Researcher: The target is a helix-turn-helix transcriptional regulator from Rhodobacterales: MTYIPALQALADPTRRALLDRLRLGPASAGRLAQGFRVSRPAVSQHLRVLVCAGLLDVSACGARRIYRLRPEGLEALRGYLDALCHDARMGTPPDAPPSA

The starting nanobody, numbered sequentially, is: QVQLQESGGGTVQPGGSLKLSCSAAPEPGYSIDAAGWFRQAPGQEREFVAGINWDGGDTYYADSVKGRFTISRDNAMNAVYLQMNSVKAEDTAVYYCAADAERRSGSGSGYYLYWGQGTQVTVSS

Modelled complex:
């Protein structure tokens, strides 16, 4: 199960806000720091956590690093949450036969 | 808070064109950093369509709409537009405007993503 790093990364409100901004398109650390009005080192640390959790990709564009959402990074967490939602909707006890 | 209102939805023939508008009404003390469009077809997850940076105007598009759709904005009017050309049946969806906005403060933290209520686009043959 690889969902735990993503879950832990999402616990922080600044990292959630960064992810929400990146839903509207890729951005450099400089643009993200400017838009959030926090220090460049603080934004870079959050972005490193998000990259390490597999939630962001980073690429070079000249001297800049461009961050974008990595769709695959949330799949394990979504699968876990979907399974919980499925079990809750079916009202299934833990030892009941699985349903589709 | 930022209120968003979409308009311009409707029925269009395949290959046709339609322009969506989104009027943003930020409360005092809020400023928009970026805006965009998402869409959701029946039984599908909501998906990104296009985004635009408020300053500088850089644009980004989902692969499925590149070359056919154009996003733009009017900073003076607090408006975001989506020009949809060469539309296909797969473009049928409810289109949602979204904006990422900051509540201005001394610390500069507190960005939030705001959503409109959606406007229906139907591509019918």
């Amino acid at each position: 199960m690889t969902y735990i790093p993503a879950l832990q990364a999402l616990a922080d409100p600044t990292r959630r806000a960064l992810l929400d901004r990146l839903r509207l398109g890729p951005a450099s650390a400089g643009r993200l720091a400017q838009g959030f009005r926090v220090s460049r080192p603080a934004v870079s640390q959050h972005l490193r956590v998000l990259v390490c959790a597999g939630l962001l990709d980073v690429s070079a564009c000249g001297a800049r690093r461009i961050y974008r959402l990595r769709p695959e990074g949330l799949e394990a967490l979504r699968g876990y949450l979907d399974a919980l939602c499925h079990d809750a909707r079916m009202g299934t006890p833990p030892d009941a036969p699985p349903s589709a | 808070q930022v209120q968003l209102q979409e308009s311009g939805g409707g029925t269009v023939q395949p290959g046709g064109s339609l322009k969506l508008s989104c009027s943003a009404a930020p409360e005092p003390g809020y400023s928009i950093d970026a805006a965009g469009w998402f869409r959701q077809a029946p039984g599908q997850e909501r998906e990104f369509v296009a985004g635009i940076n408020w300053d500088g105007g850089d644009t980004y598009y989902a692969d499925s709409v590149k070359g056919r759709f154009t996003i733009s904005r009017d900073n003076a009017m607090n408006a975001v537009y989506l020009q949809m050309n060469s539309v296909k049946a797969e473009d049928t969806a409810v289109y949602y405007c979204a904006a990422d906005a900051e509540r201005r403060s001394g610390s500069g933290s507190g960005y939030y993503l705001y959503w409109g209520q959606g406007t229906q686009v139907t591509v019918s043959s």

Modeller: Every structure and binding outcome here is computed, not measured.

Researcher: The first trial makes the binder replacements Y60->L + Y111->W, in CDR2 and CDR3. Does that improve or worsen binding?

Modeller: The start has no reliable pose, so neither tyrosine has known contacts. The pair is predicted to worsen binding, and the pose remains uncertain.

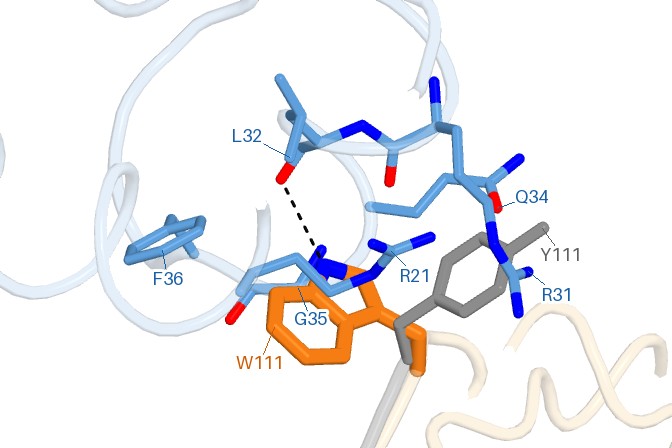
Y111->W near target G35 and F36, with the old binder overlaid on the new pose (old side chain gray, new orange, target blue). Dashes in these pictures mark polar contacts in a single prediction; the text counts only contacts that most of the models share.

Researcher: Could D55->A + L113->M, in the same loops, weaken the interaction?

Modeller: Yes, it likely does. With no dependable pose before or after, contacts cannot say why.

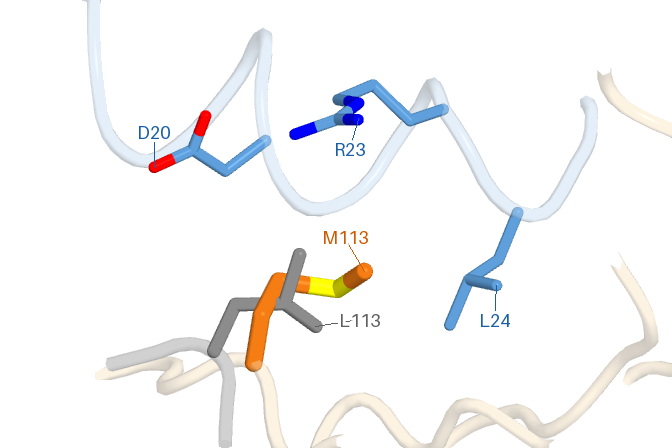
L113->M beside target D20, R23 and L24.

Researcher: Is binding worse or better with D33->P + G51->A + Y111->T, one in each CDR?

Modeller: Worse, by prediction. The binder's placement is still unresolved.

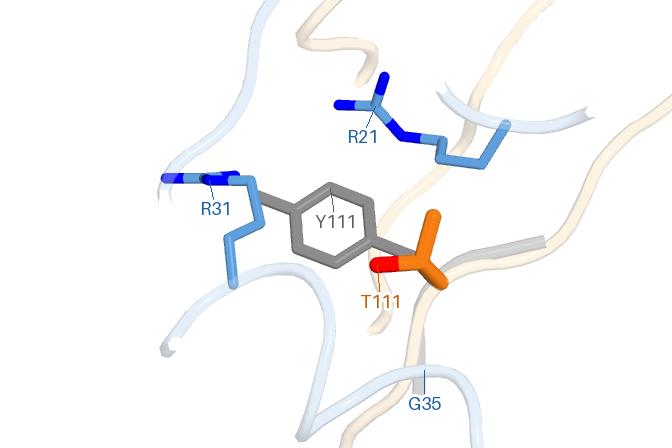
Y111->T near target R21, R31 and G35, with the old binder overlaid on the new pose.

Researcher: Is D55->H + S107->G + G108->Y a neutral change?

Modeller: No, it is computed to be detrimental, again without a trustworthy pose.

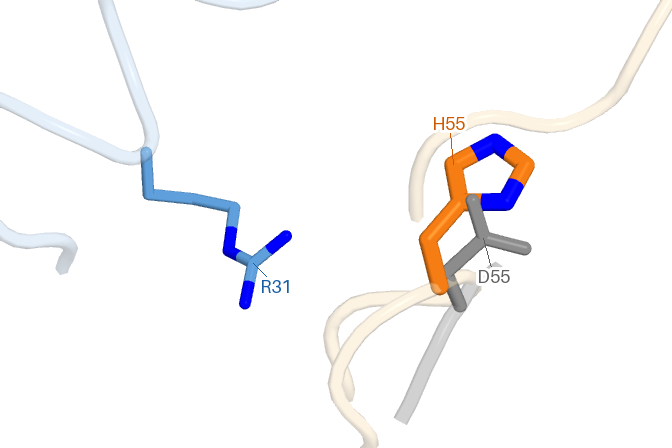
D55->H beside target R31.

Researcher: Assess whether N53->Y + A99->V gains or loses affinity.

Modeller: It likely loses affinity, with no credible contacts to interpret. The start remains the working design.

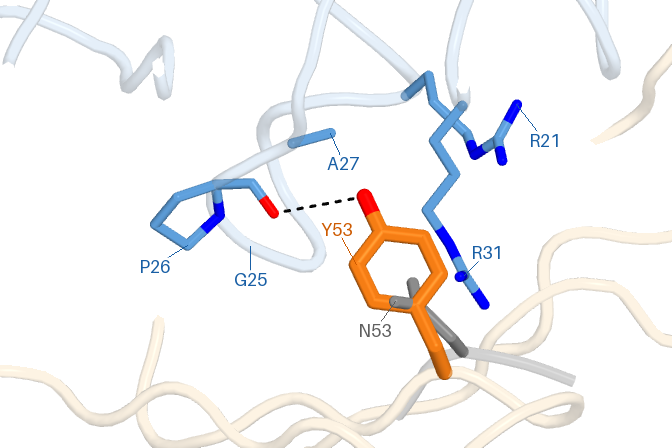
N53->Y near target R21, P26 and R31.

Researcher: Does N53->D + Y60->H + Y111->F represent an improvement?

Modeller: Yes, a predicted improvement, and it becomes the working design. A pose emerges in which D53 forms salt bridges with target R21 and R31, H60 rests against target G25 and P26, and F111 lies on target G35 and F36. A carboxylate suits the arginines and a phenyl ring suits the nonpolar patch, though no single replacement can take the credit.

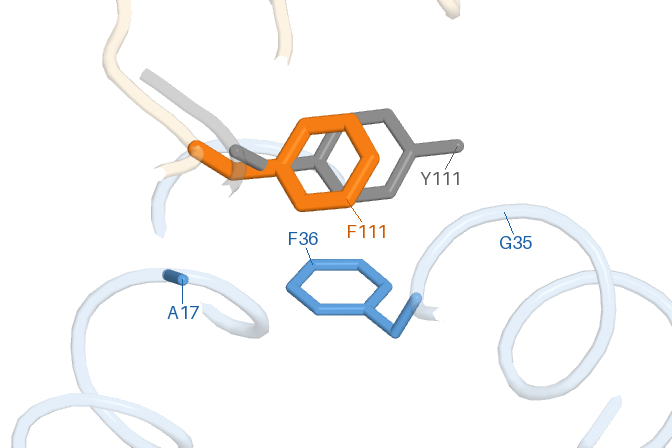
Y111->F beside target A17, G35 and F36.

Researcher: Next is D53->S + L113->M. D53 makes those salt bridges, and L113 sits against target D20, R23 and L24. Does this improve or worsen binding?

Modeller: It should worsen it, and the pose becomes uncertain. Serine gives up the charge pairing, a plausible cause, but L113->M also featured in an earlier setback.

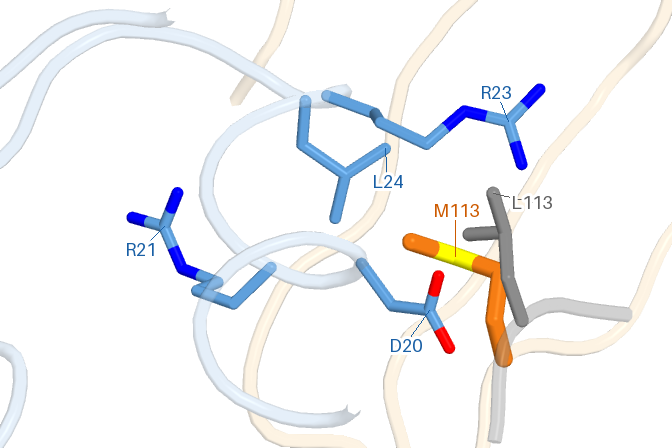
L113->M beside target D20, R21, R23 and L24.

Researcher: Binder A34 contacts target R21 and L24, while binder I52 and A99 graze that leucine. Could A34->I + I52->F + A99->Y weaken the interaction?

Modeller: Yes, it likely weakens it greatly, leaving no clear pose. Three larger side chains may overcrowd the space around target L24.

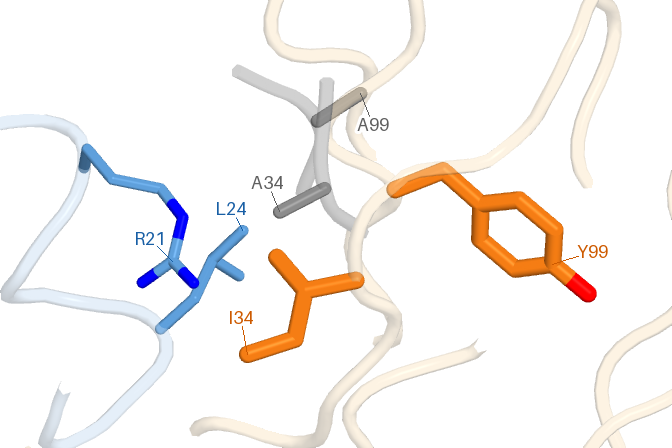
A34->I + A99->Y near target R21 and L24.

Researcher: A99 and L113 both reach target L24. Is binding worse or better with A99->G + L113->N?

Modeller: Much worse in the prediction, with no settled pose. Both replacements remove nonpolar surface that probably helps cover that leucine.

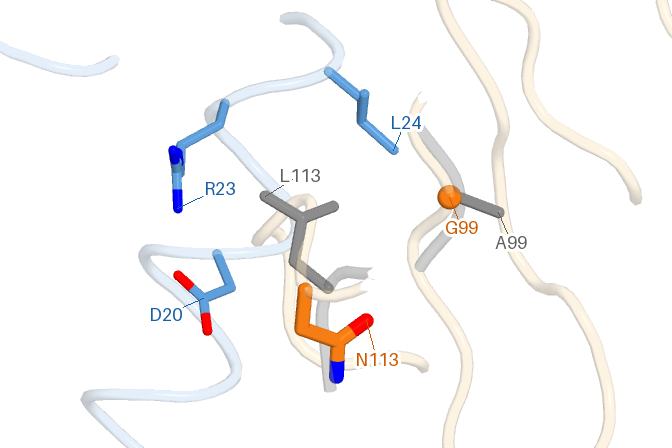
L113->N + A99->G near target D20, R23 and L24, with the variant overlaid on the earlier pose.

Researcher: I52 brushes target L24, and D100 leans on target R21. Is I52->L + D100->N neutral?

Modeller: No, it is predicted to be strongly beneficial, and both join the working design. L52 and N100 keep the same partners, so contacts don't explain the gain. D100 made no salt bridge, so perhaps its charge was costly to bury, but the leucine could matter as much.

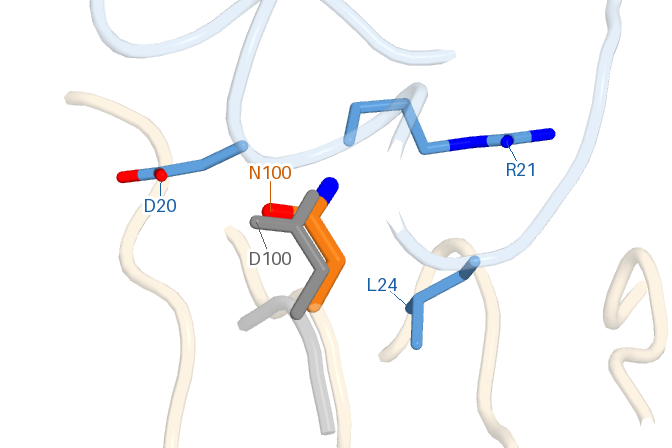
D100->N beside target D20, R21 and L24.

Researcher: H60 lies against target G25 and P26 and hydrogen-bonds to the proline's backbone. R103 has no lasting contact. Assess whether H60->A + R103->W gains or loses affinity.

Modeller: It likely loses affinity. A60 only skims that loop and W103 finds no partner, although binder R104 now meets target R37. Losing the histidine's ring and hydrogen bond is the probable cost.

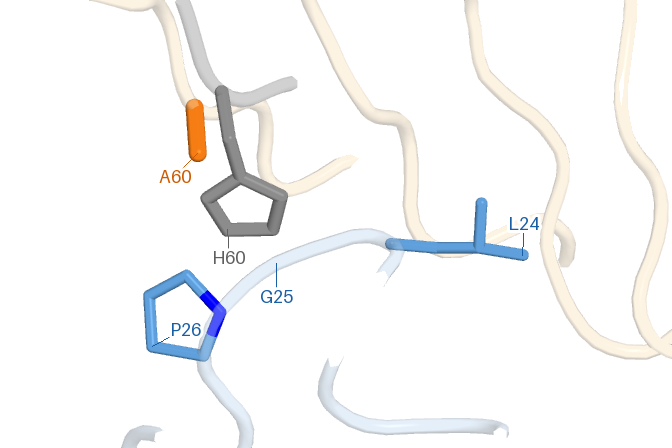
H60->A beside target L24, G25 and P26.

Researcher: D53 pairs with target R21 and R31, and S109 has no regular partner. Does D53->Y + S109->Y represent an improvement?

Modeller: No, a large predicted regression. Y53 touches target A27 and R31, Y109 touches target T14 and F36, and binder D55 gains a backbone hydrogen bond to target R31. But position 53's salt bridges disappear, as do binder E102's bridge to target R37 and binder A34's contact with target R21. Aromatic contact apparently cannot make up for these losses.

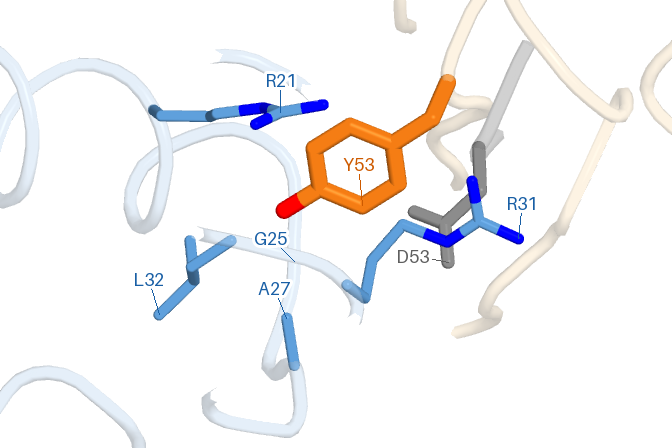
D53->Y near target R21, A27 and R31.

Researcher: D55 lightly touches target R31 and Q34, and R103 has no stable contact. Does D55->S + R103->L improve or worsen binding?

Modeller: Neither; it looks neutral in the model, so the working design stands. S55 just reaches target Q34 and L103 stays unengaged, suggesting that both side chains are peripheral.

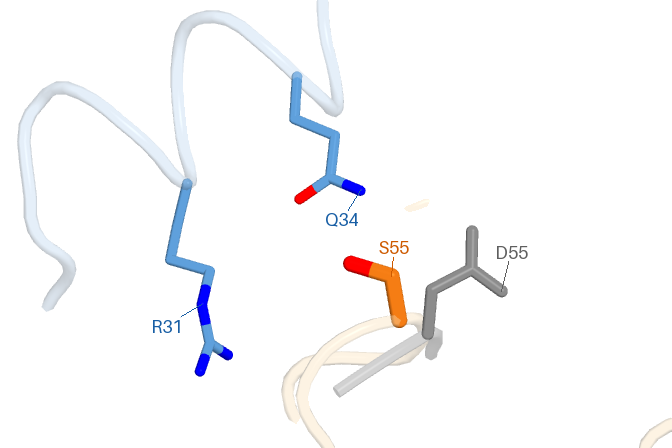
D55->S beside target R31 and Q34.

Researcher: D33 forms a salt bridge with target R21, and A99 grazes target L24. Could D33->E + A99->S weaken the interaction?

Modeller: Unlikely; it should strengthen it, and the working design takes both. E33 bridges target R21 and R31 and touches target G35, presumably because its extra carbon extends its reach. S99 still grazes the leucine. Elsewhere, binder R104 gains a backbone hydrogen bond to target R37, and binder S109 meets target T14.

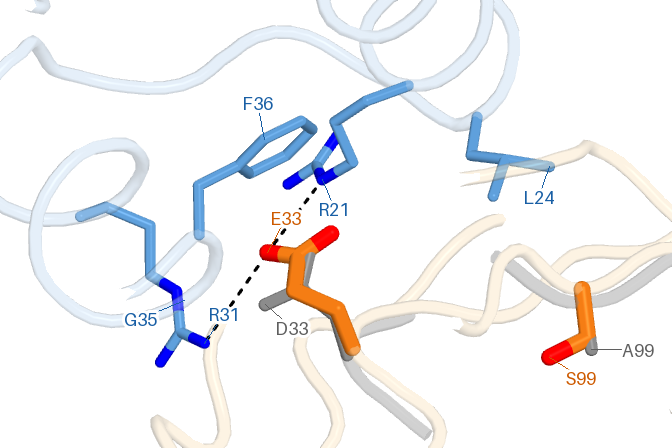
D33->E + A99->S near target R21, L24, R31 and G35.

Researcher: D53 now bridges target R21 and leans on target R31, which G56 skims. L113 still contacts target D20, R23 and L24. Is binding worse or better with D53->F + G56->P + L113->R?

Modeller: Far worse, as modelled, and the pose is no longer reliable. Losing an acid, stiffening CDR2 and placing a positive charge near target R23 could each contribute.

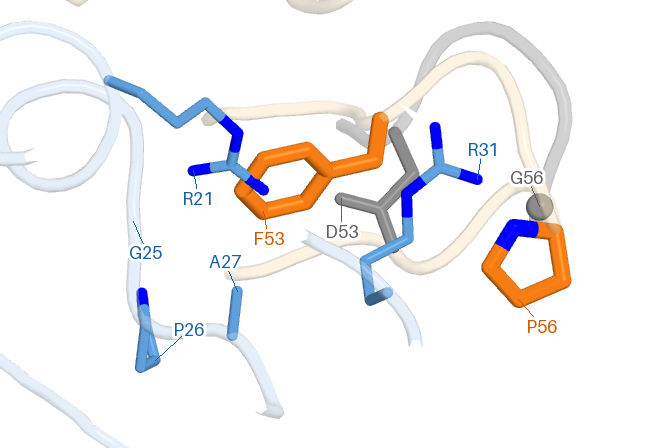
D53->F + G56->P near target R21, P26 and R31, with the variant overlaid on the earlier pose.

Researcher: E33 pairs with target R21 and R31, D55 brushes the latter, and H60 bonds to target P26. Is E33->Q + D55->I + H60->L neutral?

Modeller: No, it is predicted to be highly detrimental, with no convincing pose. Glutamine cannot form salt bridges and leucine's side chain cannot hydrogen-bond. Since position 55 tolerated serine, I suspect those two losses most.

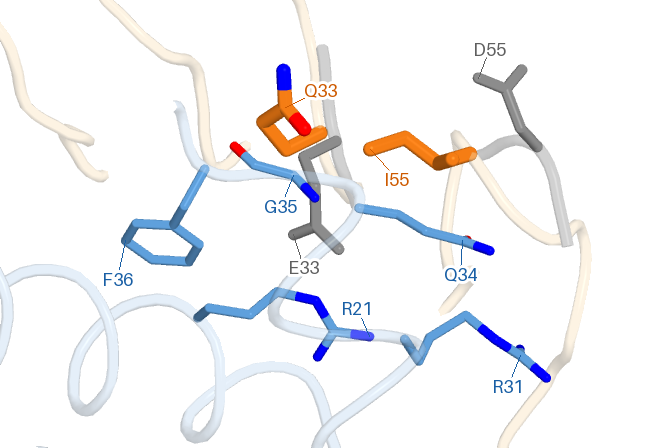
E33->Q + D55->I near target R21, R31 and Q34.

Researcher: E102 now lacks a steady partner, and R104 makes a backbone hydrogen bond to target R37. Assess whether E102->Y + R104->W gains or loses affinity.

Modeller: It likely loses a great deal. Y102 scarcely reaches target R37, W104 holds no contact, and binder S109 leaves target P13 and T14. The bulky rings may reshape CDR3.

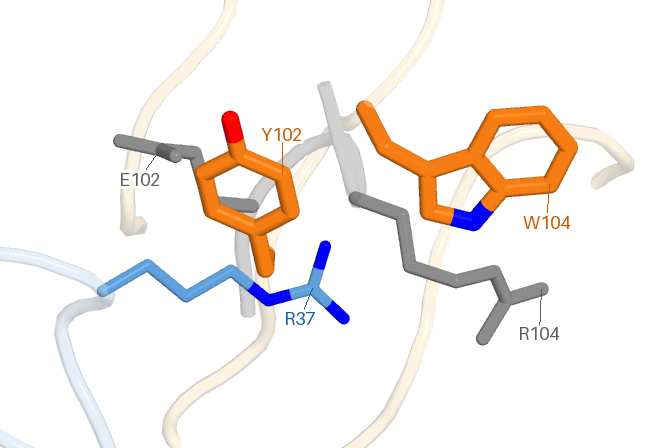
R104->W + E102->Y near target R37.

Researcher: A34 contacts target R21 and L24, and F111 covers target G35 and F36. Does A34->D + F111->Y represent an improvement?

Modeller: No, a large computed regression that leaves the pose in doubt. Both put polar groups against nonpolar surface, which may outweigh any attraction between D34 and target R21.

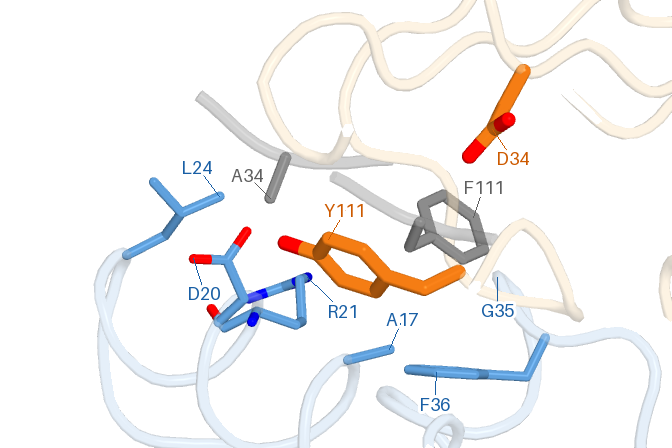
F111->Y + A34->D near target R21, L24, G35 and F36.

Researcher: Which design is best overall?

Modeller: The working design, carrying D33->E + I52->L + N53->D + Y60->H + A99->S + D100->N + Y111->F. It is predicted to bind far better than the start, with moderate confidence in its interface.

Its sequence is: QVQLQESGGGTVQPGGSLKLSCSAAPEPGYSIEAAGWFRQAPGQEREFVAGLDWDGGDTHYADSVKGRFTISRDNAMNAVYLQMNSVKAEDTAVYYCASNAERRSGSGSGFYLYWGQGTQVTVSS

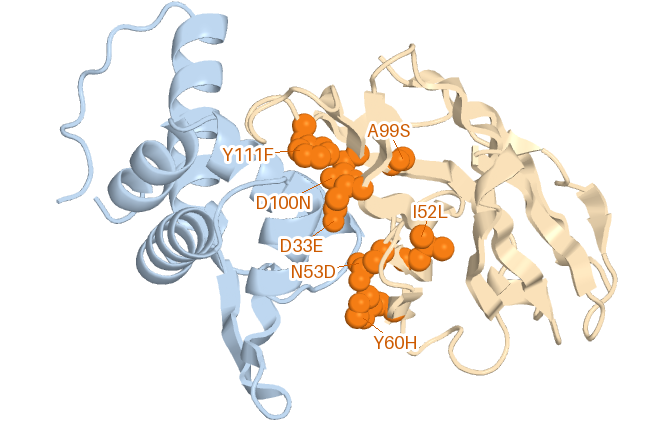
The final complex, target pale blue and binder pale orange, with side chains that differ from the start as orange spheres.

Researcher: What does this target want from a binder?

Modeller: The predictions favor acids at binder positions 33 and 53, facing target R21 and R31. They favor a close fit around target L24, supplied by a small A34, framework F38 and F48, a neutral N100 and a nonpolar L113. Binder H60 offers a ring and a hydrogen bond to target P26, while F111 covers target G35 and F36. At the edges, binder S31 and backbone hydrogen bonds from R103 and R104 hold target R37, and binder S109 meets target P13 and T14.

They disfavor removing either acid, crowding target L24, adding polarity at binder positions 34, 111 or 113, and aromatic bulk at 102 and 104. Binder R46 remains near the like-charged target R23, a possible liability left untested. Because replacements always came in groups, each preference is an inference.